# Side-chain requirements of a minibinder against a heavy-metal-associated domain-containing protein

The target, a heavy-metal-associated domain-containing protein from Chitinophagaceae, is represented by this sequence: MKTQHIVLSLLFVVFASFSVNAQKKTDPLVKKETFKVWGECGMCKKTIEKAAKDSGATAASWDVDSKKLTVSYSTAKSSNEKIQQAIAAAGYDTRDLTADDAAYDKLHECCKYDRKAAAAKAAEKEAQKESNHHH

The starting design is a 92-residue minibinder: SMLKRLLKRAYRIFERIQRKQLRKNIRELREQRRKLREKLRKLREKKKRGEGDPGEIQVDIVATEDQIALANIFIRANILQMIIMHIVYLLL

The two are predicted to dock like this:
């Protein structure tokens, strides 16, 4: 009985030591990332930043001119994917995701940005015209 | 019994090795925290002077504050582990 408790306690303490030794750098556990979020105006800024914070960002700043969102989050509580998913659900195309059409259509008129798929398709057409010009 | 004595001896060696590693971890975490506190001071001065993009500076401030909070948690965890290992050693 006492021997079993001693062995179990030693195993727990040894296991806990490995866990604690893994926790000696803070850099990989708090991330700051920047990625593009399509949007047009100051009303977009508030909605985009709220969506990021509601999905786990501890800070978020979206710049209207550059279309870049900078976020900070704990990797224990959130991820880049989770934050992009929340922003896309609010109607805003992100670097890796396209917003649902219904969510986009519900945006205020001043927030109806040019969708990233349309911009990419227009750029593809321009590249094709240049290629086709060479006969 | 012989097994109990062998386990106690092995644990004492492990505890000494781990105590040394835990002290090293604490020193490194305190140095990280010192650097983060200096970074935070500089960011707050930059914000006060109105230099750069205020939104990005605020994100950096929060990220730095969060890293300092984690460093404090990790320091306390390493200290607590040293205490627990010493208590277990005394109970053997």
């Amino acid at each position: 009985m006492k021997t079993q408790h001693i062995v179990l306690s030693l195993l727990f303490v040894v296991f806990a030591s490995f866990s604690v030794n893994a926790q000696k750098k803070t850099d990989p556990l708090v991330k700051k990332e920047t990625f593009k979020v399509w949007g047009e105006c100051g009303m977009c800024k508030k909605t985009i930043e709220k969506a990021a914070k509601d999905s786990g960002a501890t800070a978020a700043s979206w710049d209207v001119d550059s279309k870049k969102l900078t976020v900070s989050y704990s990797t224990a509580k959130s991820s880049n994917e989770k934050i992009q998913q929340a922003i896309a659900a609010a109607g805003y195309d992100t670097r890796d995701l396209t917003a649902d059409d219904a969510a986009y259509d519900k945006l205020h008129e001043c927030c109806k940005y040019d969708r990233k798929a349309a911009a990419a398709k227009a750029a593809e057409k321009e590249a094709q015209k240049e290629s086709n010009h060479h006969h | 019994s012989m097994l109990k004595r062998l386990l106690k001896r092995a644990y004492r060696i492990f505890e000494r090795i781990q105590r040394k590693q835990l002290r090293k971890n604490i020193r490194e975490l305190r140095e990280q925290r010192r650097k983060l506190r200096e970074k935070l001071r500089k960011l707050r001065e930059k914000k006060k002077r109105g230099e750069g993009d205020p939104g990005e500076i605020q994100v950096d401030i929060v990220a730095t504050e969060d890293q300092i909070a984690l460093a404090n948690i990790f320091i306390r965890a390493n200290i607590l582990q040293m205490i627990i290992m010493h208590i277990v050693y005394l109970l053997l």

The site comprises a target helix (Leu10 to Asn21), the loop that follows (Gln23 to Leu29), and strands carrying Val30 to Lys32, Thr58 to Ser61 and Thr70 to Ser72. The binder's first helix meets the target helix and loop, while its second runs along all three regions. All structures and binding outcomes here are predictions, with no measurements behind them. Each variant is built on, and compared with, the best design so far, called the working design.

## The target loop and its neighbouring helix

Leu29Tyr, in the binder's first helix, leaves predicted binding unchanged. Either side chain rests against target Lys24. Binder Glu28 gains a salt bridge to that lysine, while binder Gln32 loses its hydrogen bonds to the loop, possibly an even trade. The starting design is retained.

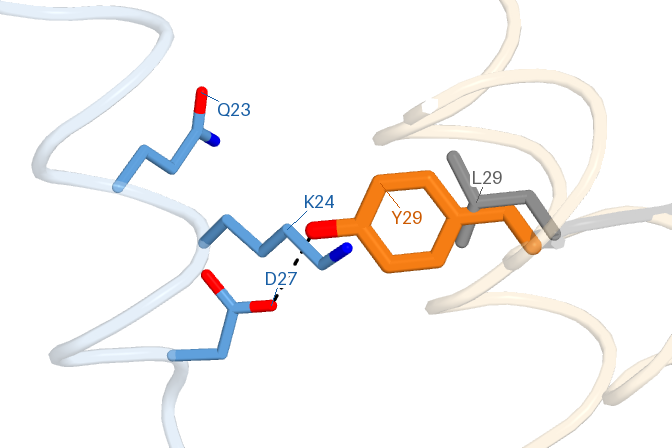
Leu29Tyr near target Gln23, Lys24 and Asp27, with the old side chain gray, the new one orange and target residues blue. Only one of the repeated predictions is pictured each time, with dashes for its possible hydrogen bonds; the text goes by what most predictions agree on, which may be fewer bonds.

Gln18Leu/Asp53Arg/Phe74Lys is predicted to be harmless. In the binder's connecting loop, Arg53 turns a like-charge approach to target Asp63 into a salt bridge. However, Leu18 gives up target Ser17, and Lys74 meets target Asp27 where the phenylalanine covered Gln23, Thr26 and Leu29. The binder also shifts, and gains and losses may cancel.

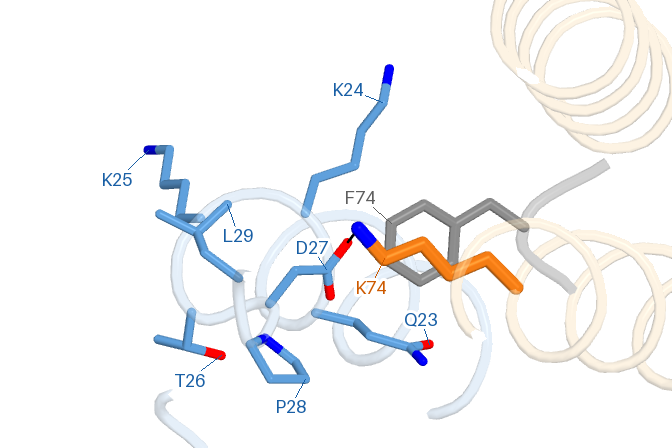
Phe74Lys beside the target loop from Gln23 to Leu29.

For Gly55Asn/Gln67Asp/Asn78Tyr, all in the second helix, the predicted effect is strongly negative. No reliable complex emerges, so only the old contacts offer clues. Gln67 donates a hydrogen bond to target Asp27, which an aspartate could instead repel, and tyrosine may be too large where Asn78 meets target Val20. Neither explanation is tested separately.

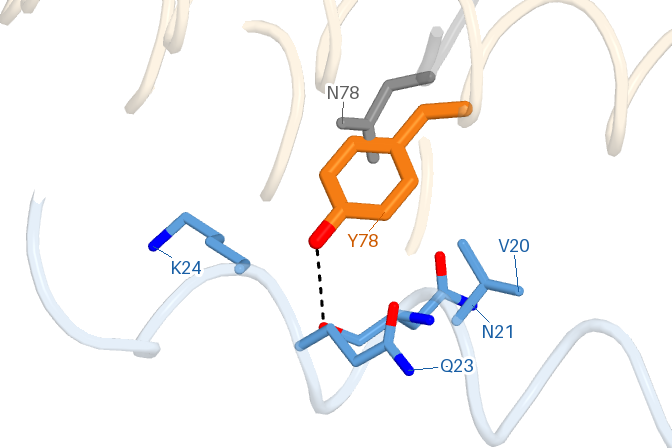
Asn78Tyr with target Val20, Asn21, Gln23 and Lys24.

Near the binder's N-terminus, Lys4Met is not expected to alter affinity. The lysine only grazes target Thr3, whereas methionine lies against target Ile6, a hydrophobic contact that is perhaps too peripheral to matter.

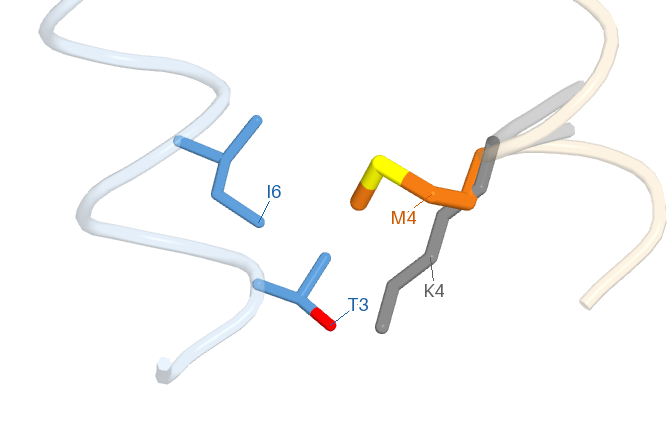
Lys4Met near target Thr3 and Ile6.

## The target strands and both ends of the second helix

Ala63Phe is expected to enhance affinity and becomes the working design. Alanine scarcely reaches target Val30 and Ser72, but the phenyl ring lies across both, along with Lys31 and Lys32. It probably covers strand surface that a methyl group leaves open, since even lysine offers a hydrocarbon stem to pack against. Nearby, binder Glu56 gains a hydrogen bond to target Thr70, and binder Val59 trades target Val71 and Ser72 for Ser61.

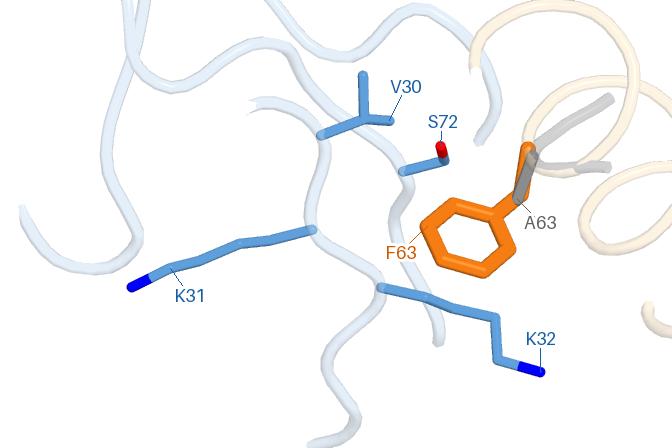
Ala63Phe with target Val30, Lys31, Lys32 and Ser72.

With Gln81Asp, toward the other end of the second helix, predicted binding is unchanged. The shorter aspartate keeps the hydrogen bond to target Ser17 and the contact with Val20, but cannot donate to the backbone of target Val13. New hydrogen bonds from binder Gln18 to target Ser17 may compensate.

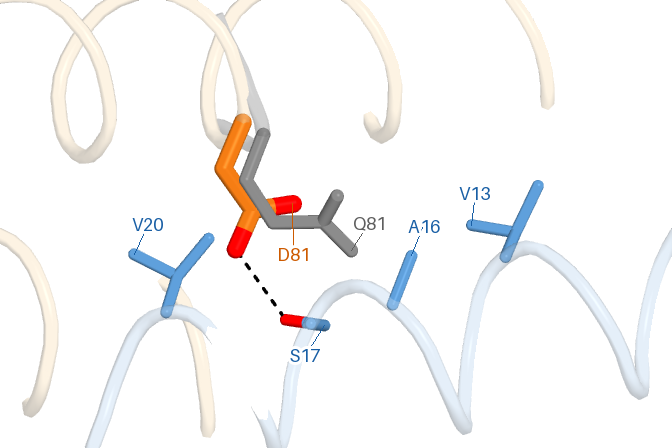
Gln81Asp with target Val13, Ala16, Ser17 and Val20.

The charge reversal Glu56Lys is predicted to be harmless. Lysine loses the hydrogen bond to target Thr70 and only brushes the strands, which suggests that this bond is not the main benefit of Ala63Phe.

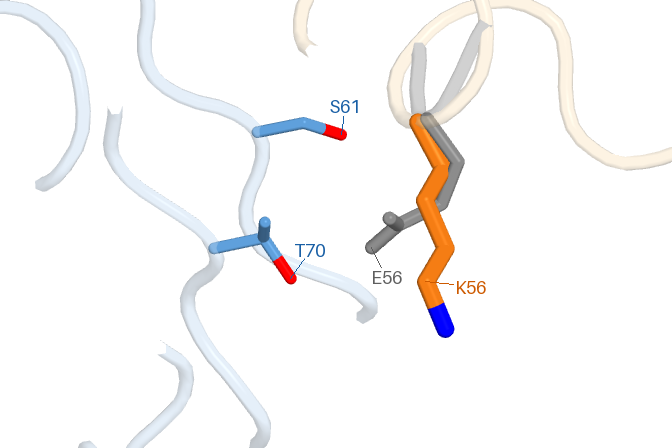
Glu56Lys near target Ser61 and Thr70.

Gln32Phe/Pro54Ala/Phe63Val underperforms in silico. Of the four target residues beneath the ring, Val63 retains only Val30. Binder Phe32 settles against target Thr26, and position 54 makes no lasting contact in either form. Lost strand coverage is a plausible cause, although the replacements cannot be separated.

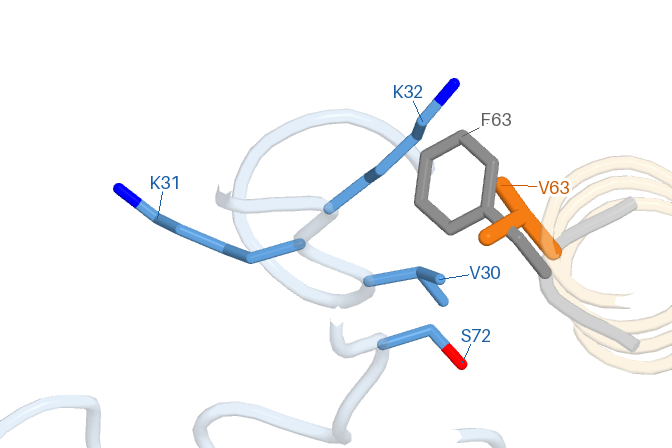
Phe63Val with target Val30, Lys31, Lys32 and Ser72.

## The middle of the interface

Asn25Asp/Leu70Asp/Ala71Gln is expected to reduce affinity. Binder Asn25 hydrogen-bonds to target Asn21 and leans on Lys24, and aspartate does neither. Asp70 keeps target Leu29 but loses Thr26, while Gln71 finds no stable partner, and the binder moves on the target. The lost hydrogen bond and the cost of partly burying a carboxylate may both contribute.

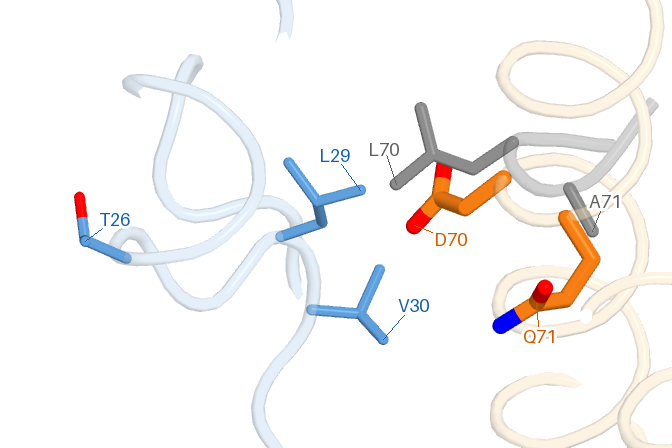
Leu70Asp and Ala71Gln with target Thr26, Leu29 and Val30.

Leu70Ala/Phe74Leu/Asn78Gln outperforms the working design in silico and is carried forward alongside Phe63. Ala70 still reaches target Thr26 and Leu29, and Leu74 keeps target Gln23, Lys25 and Leu29, though not Thr26. Gln78, one methylene longer than asparagine, adds hydrogen bonds to the backbone of target Val20 and Gln23, while binder Gln67 and Gln81 lose theirs to target Asp27 and Val13, respectively. Smaller nonpolar residues may fit the loop while glutamine secures the end of the target helix, but the credit belongs to the set.

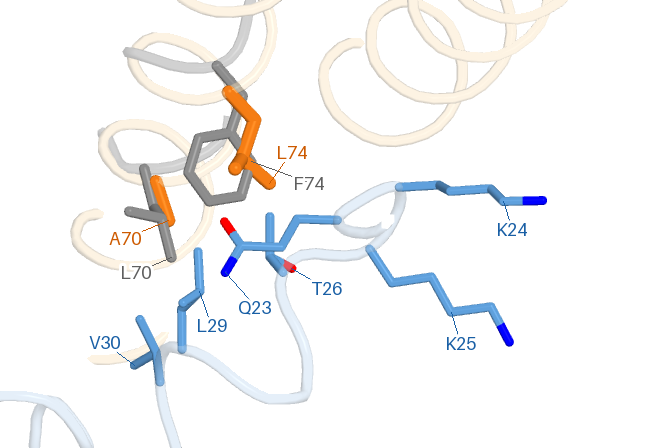
Phe74Leu and Leu70Ala beside target Gln23 to Thr26, Leu29 and Val30.

Gln32Arg/Phe63Val/Ala71Thr is predicted to be very harmful. The binder cannot be placed with confidence, leaving its new contacts unknown. The replacements remove the ring from the strands and alter two neighbours of target Thr26, including the glutamine that hydrogen-bonds to it. Disturbing both regions at once may explain the size of the loss.

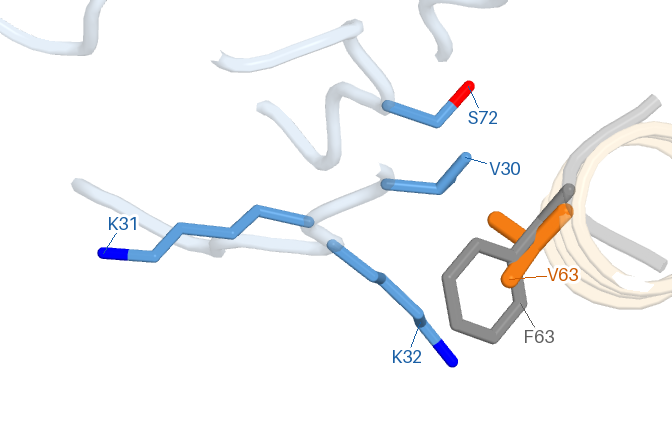
Phe63Val near target Val30 to Lys32 and Ser72.

## The face toward the target helix

Gln81Met has a neutral predicted effect. Glutamine now only skims target Ser17 and Val20, whereas methionine packs against both and against Ala16. Binder Gln18 also switches its hydrogen bond from target Asn21 to Ser17. Extra packing on this helix appears to bring little.

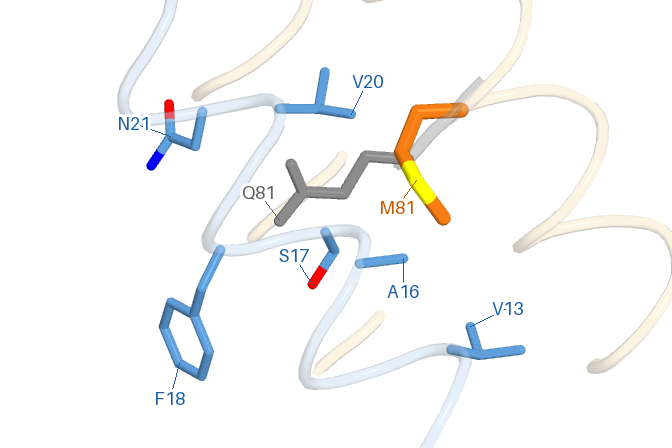
Gln81Met with target helix residues including Ala16, Ser17 and Val20.

Predicted binding is also unchanged by Ile73Lys/Ile79Arg/Gln81Met. Methionine repeats its contacts, and binder positions 73 and 79 do not engage the target before or after, which probably explains why they accept charges.

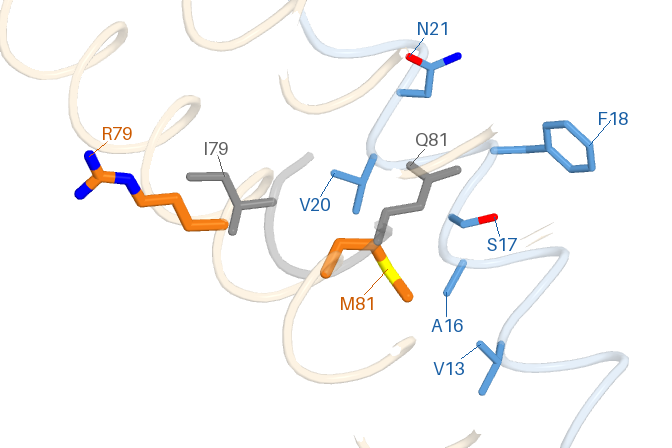
Gln81Met and Ile79Arg, with target residues including Ala16, Ser17 and Val20.

## The strand contacts and the periphery

With Gln32Glu/Phe63Val/Asp66Glu, predicted binding is sharply reduced. Glu32 preserves the hydrogen bond to target Thr26 but brings a negative charge close to target Asp27. Val63 touches target Lys32 and Ser72 while losing Val30 and Lys31, and Glu66 maintains the aspartate's contacts with target Val30 and Thr58. Repulsion and loss of the ring are the likeliest causes, though a cost from the longer Glu66 is not excluded.

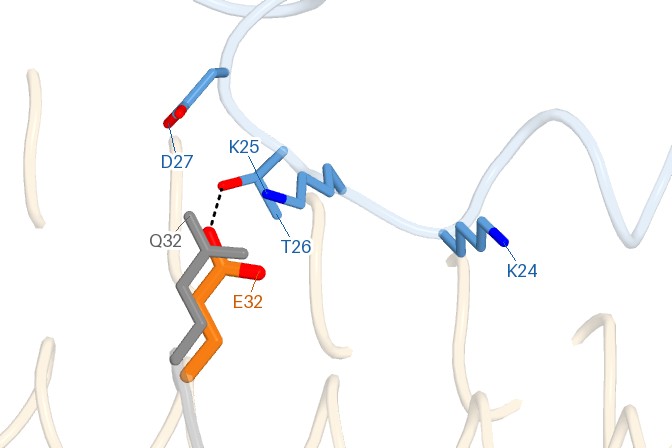
Gln32Glu beside target Lys24, Lys25, Thr26 and Asp27.

Lys4Arg performs like the working design in silico. Arginine reaches target Ile6, whereas lysine has no regular partner, but as with methionine this outlying contact seems unimportant.

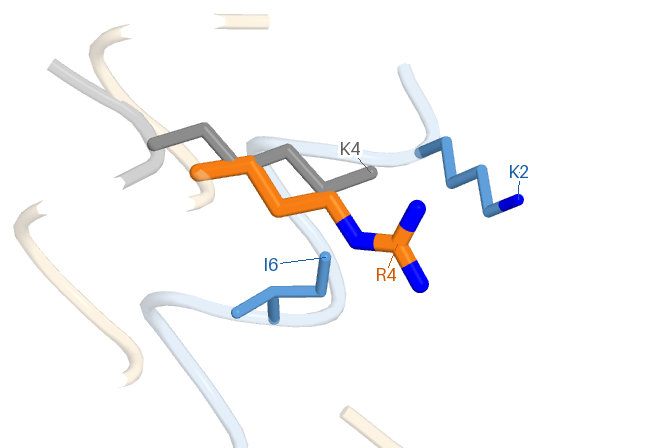
Lys4Arg near target Lys2 and Ile6, with the old binder superimposed on the new pose.

Asp53Asn, in the binder's loop, is expected to leave affinity as it is. A glancing contact with target Ser61 gives way to an equally faint one with target Asp63, so the charge here probably matters little.

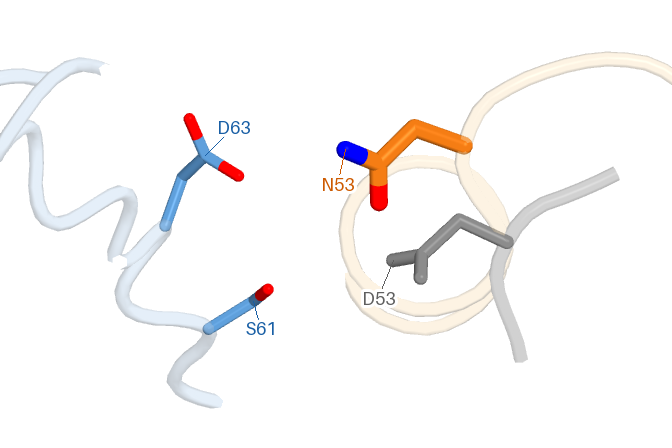
Asp53Asn near target Ser61 and Asp63.

Val59Phe/Gln81Met/Ile84Val underperforms by a wide margin in silico. Phe59 keeps target Lys32, Ala59 and Ala60 and exchanges Ser61 for Thr70, Val71 and Ser72. Meanwhile binder Phe63 loses target Lys31, and binder Glu56 its bond to Thr70. Gln81Met is neutral alone and Ile84Val removes only a marginal contact with target Val13, so suspicion falls on Phe59. A second ring may crowd the first, even while touching more of the target than valine does.

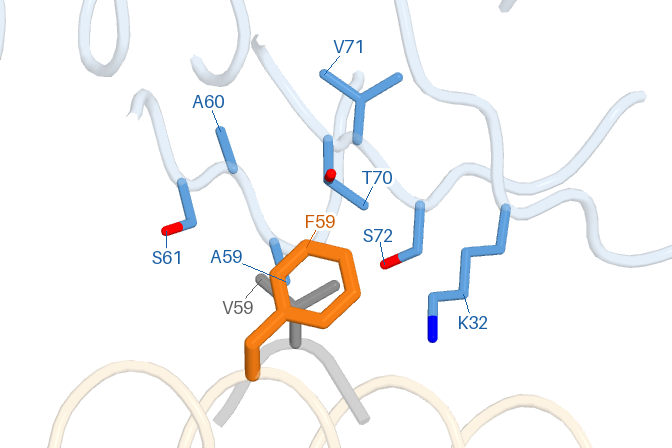
Val59Phe with target Lys32, Ala59 to Ser61 and Thr70 to Ser72.

On its own, Ile73Lys is predicted to be harmless. Neither side chain holds a contact with the target, in agreement with the earlier triple replacement.

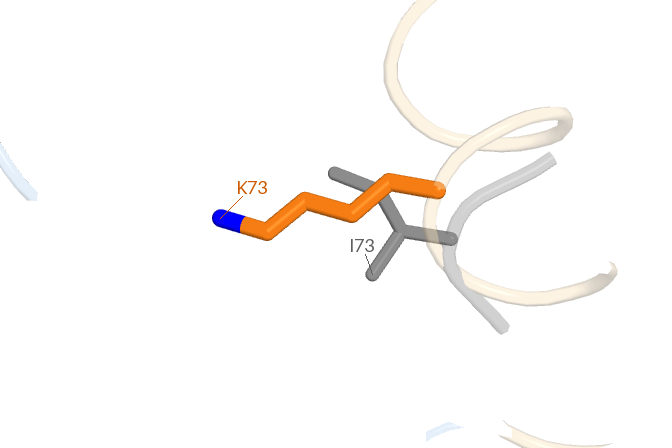
Ile73Lys, with no target residue near enough to be drawn.

For Glu65Lys, the predicted effect is neutral. Both residues stay clear of the target, presumably leaving the reversed charge little to act on.

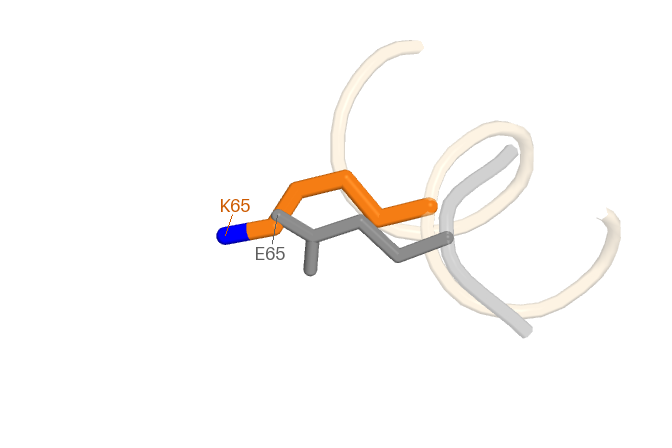
Glu65Lys, with no target residue within drawing range.

## The interface as a whole

The best design carries Ala63Phe/Leu70Ala/Phe74Leu/Asn78Gln. Its interface is modelled with confidence, and its predicted binding is greatly improved over the start.

Its sequence is: SMLKRLLKRAYRIFERIQRKQLRKNIRELREQRRKLREKLRKLREKKKRGEGDPGEIQVDIVFTEDQIAAANILIRAQILQMIIMHIVYLLL

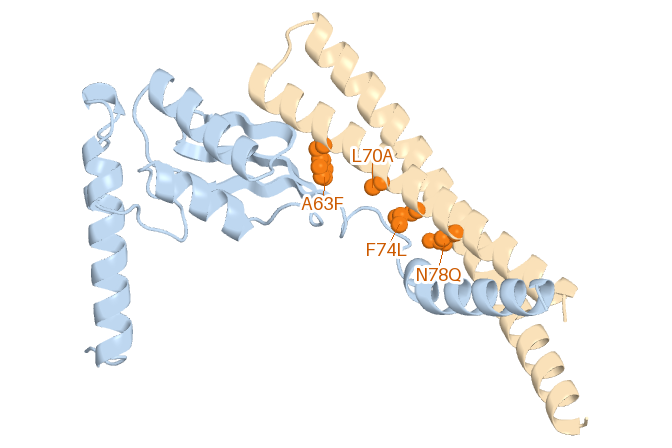
The final complex, with the target pale blue, the binder pale orange and side chains that differ from the start as orange spheres.

On the target strands, the predictions favor an aromatic ring at binder position 63, the only gain traced to a single replacement. Around it sit the compact Val59 and Val62, with Asp60 salt-bridged to target Lys32 and Asp66 hydrogen-bonded to target Thr58, although positions 60 and 62 are never varied. Along the target loop and helix end, they favor the combination of modest nonpolar side chains at 70 and 74 with a glutamine at 78 that reaches the backbone. The neutral amides Asn25 and Gln32 complete this region by bonding to target Asn21 and Thr26.

The features to avoid are inferred from combined replacements and are less certain. They include valine at binder position 63 (always tested with a change at 32), bulky rings at 59 or 78, and acidic residues at 25, 32, 67 or 70, facing the loop that holds target Asp27. Binder positions 4, 29, 53, 56, 65, 73, 79 and 81 tolerate the replacements tried, with no predicted gain in affinity.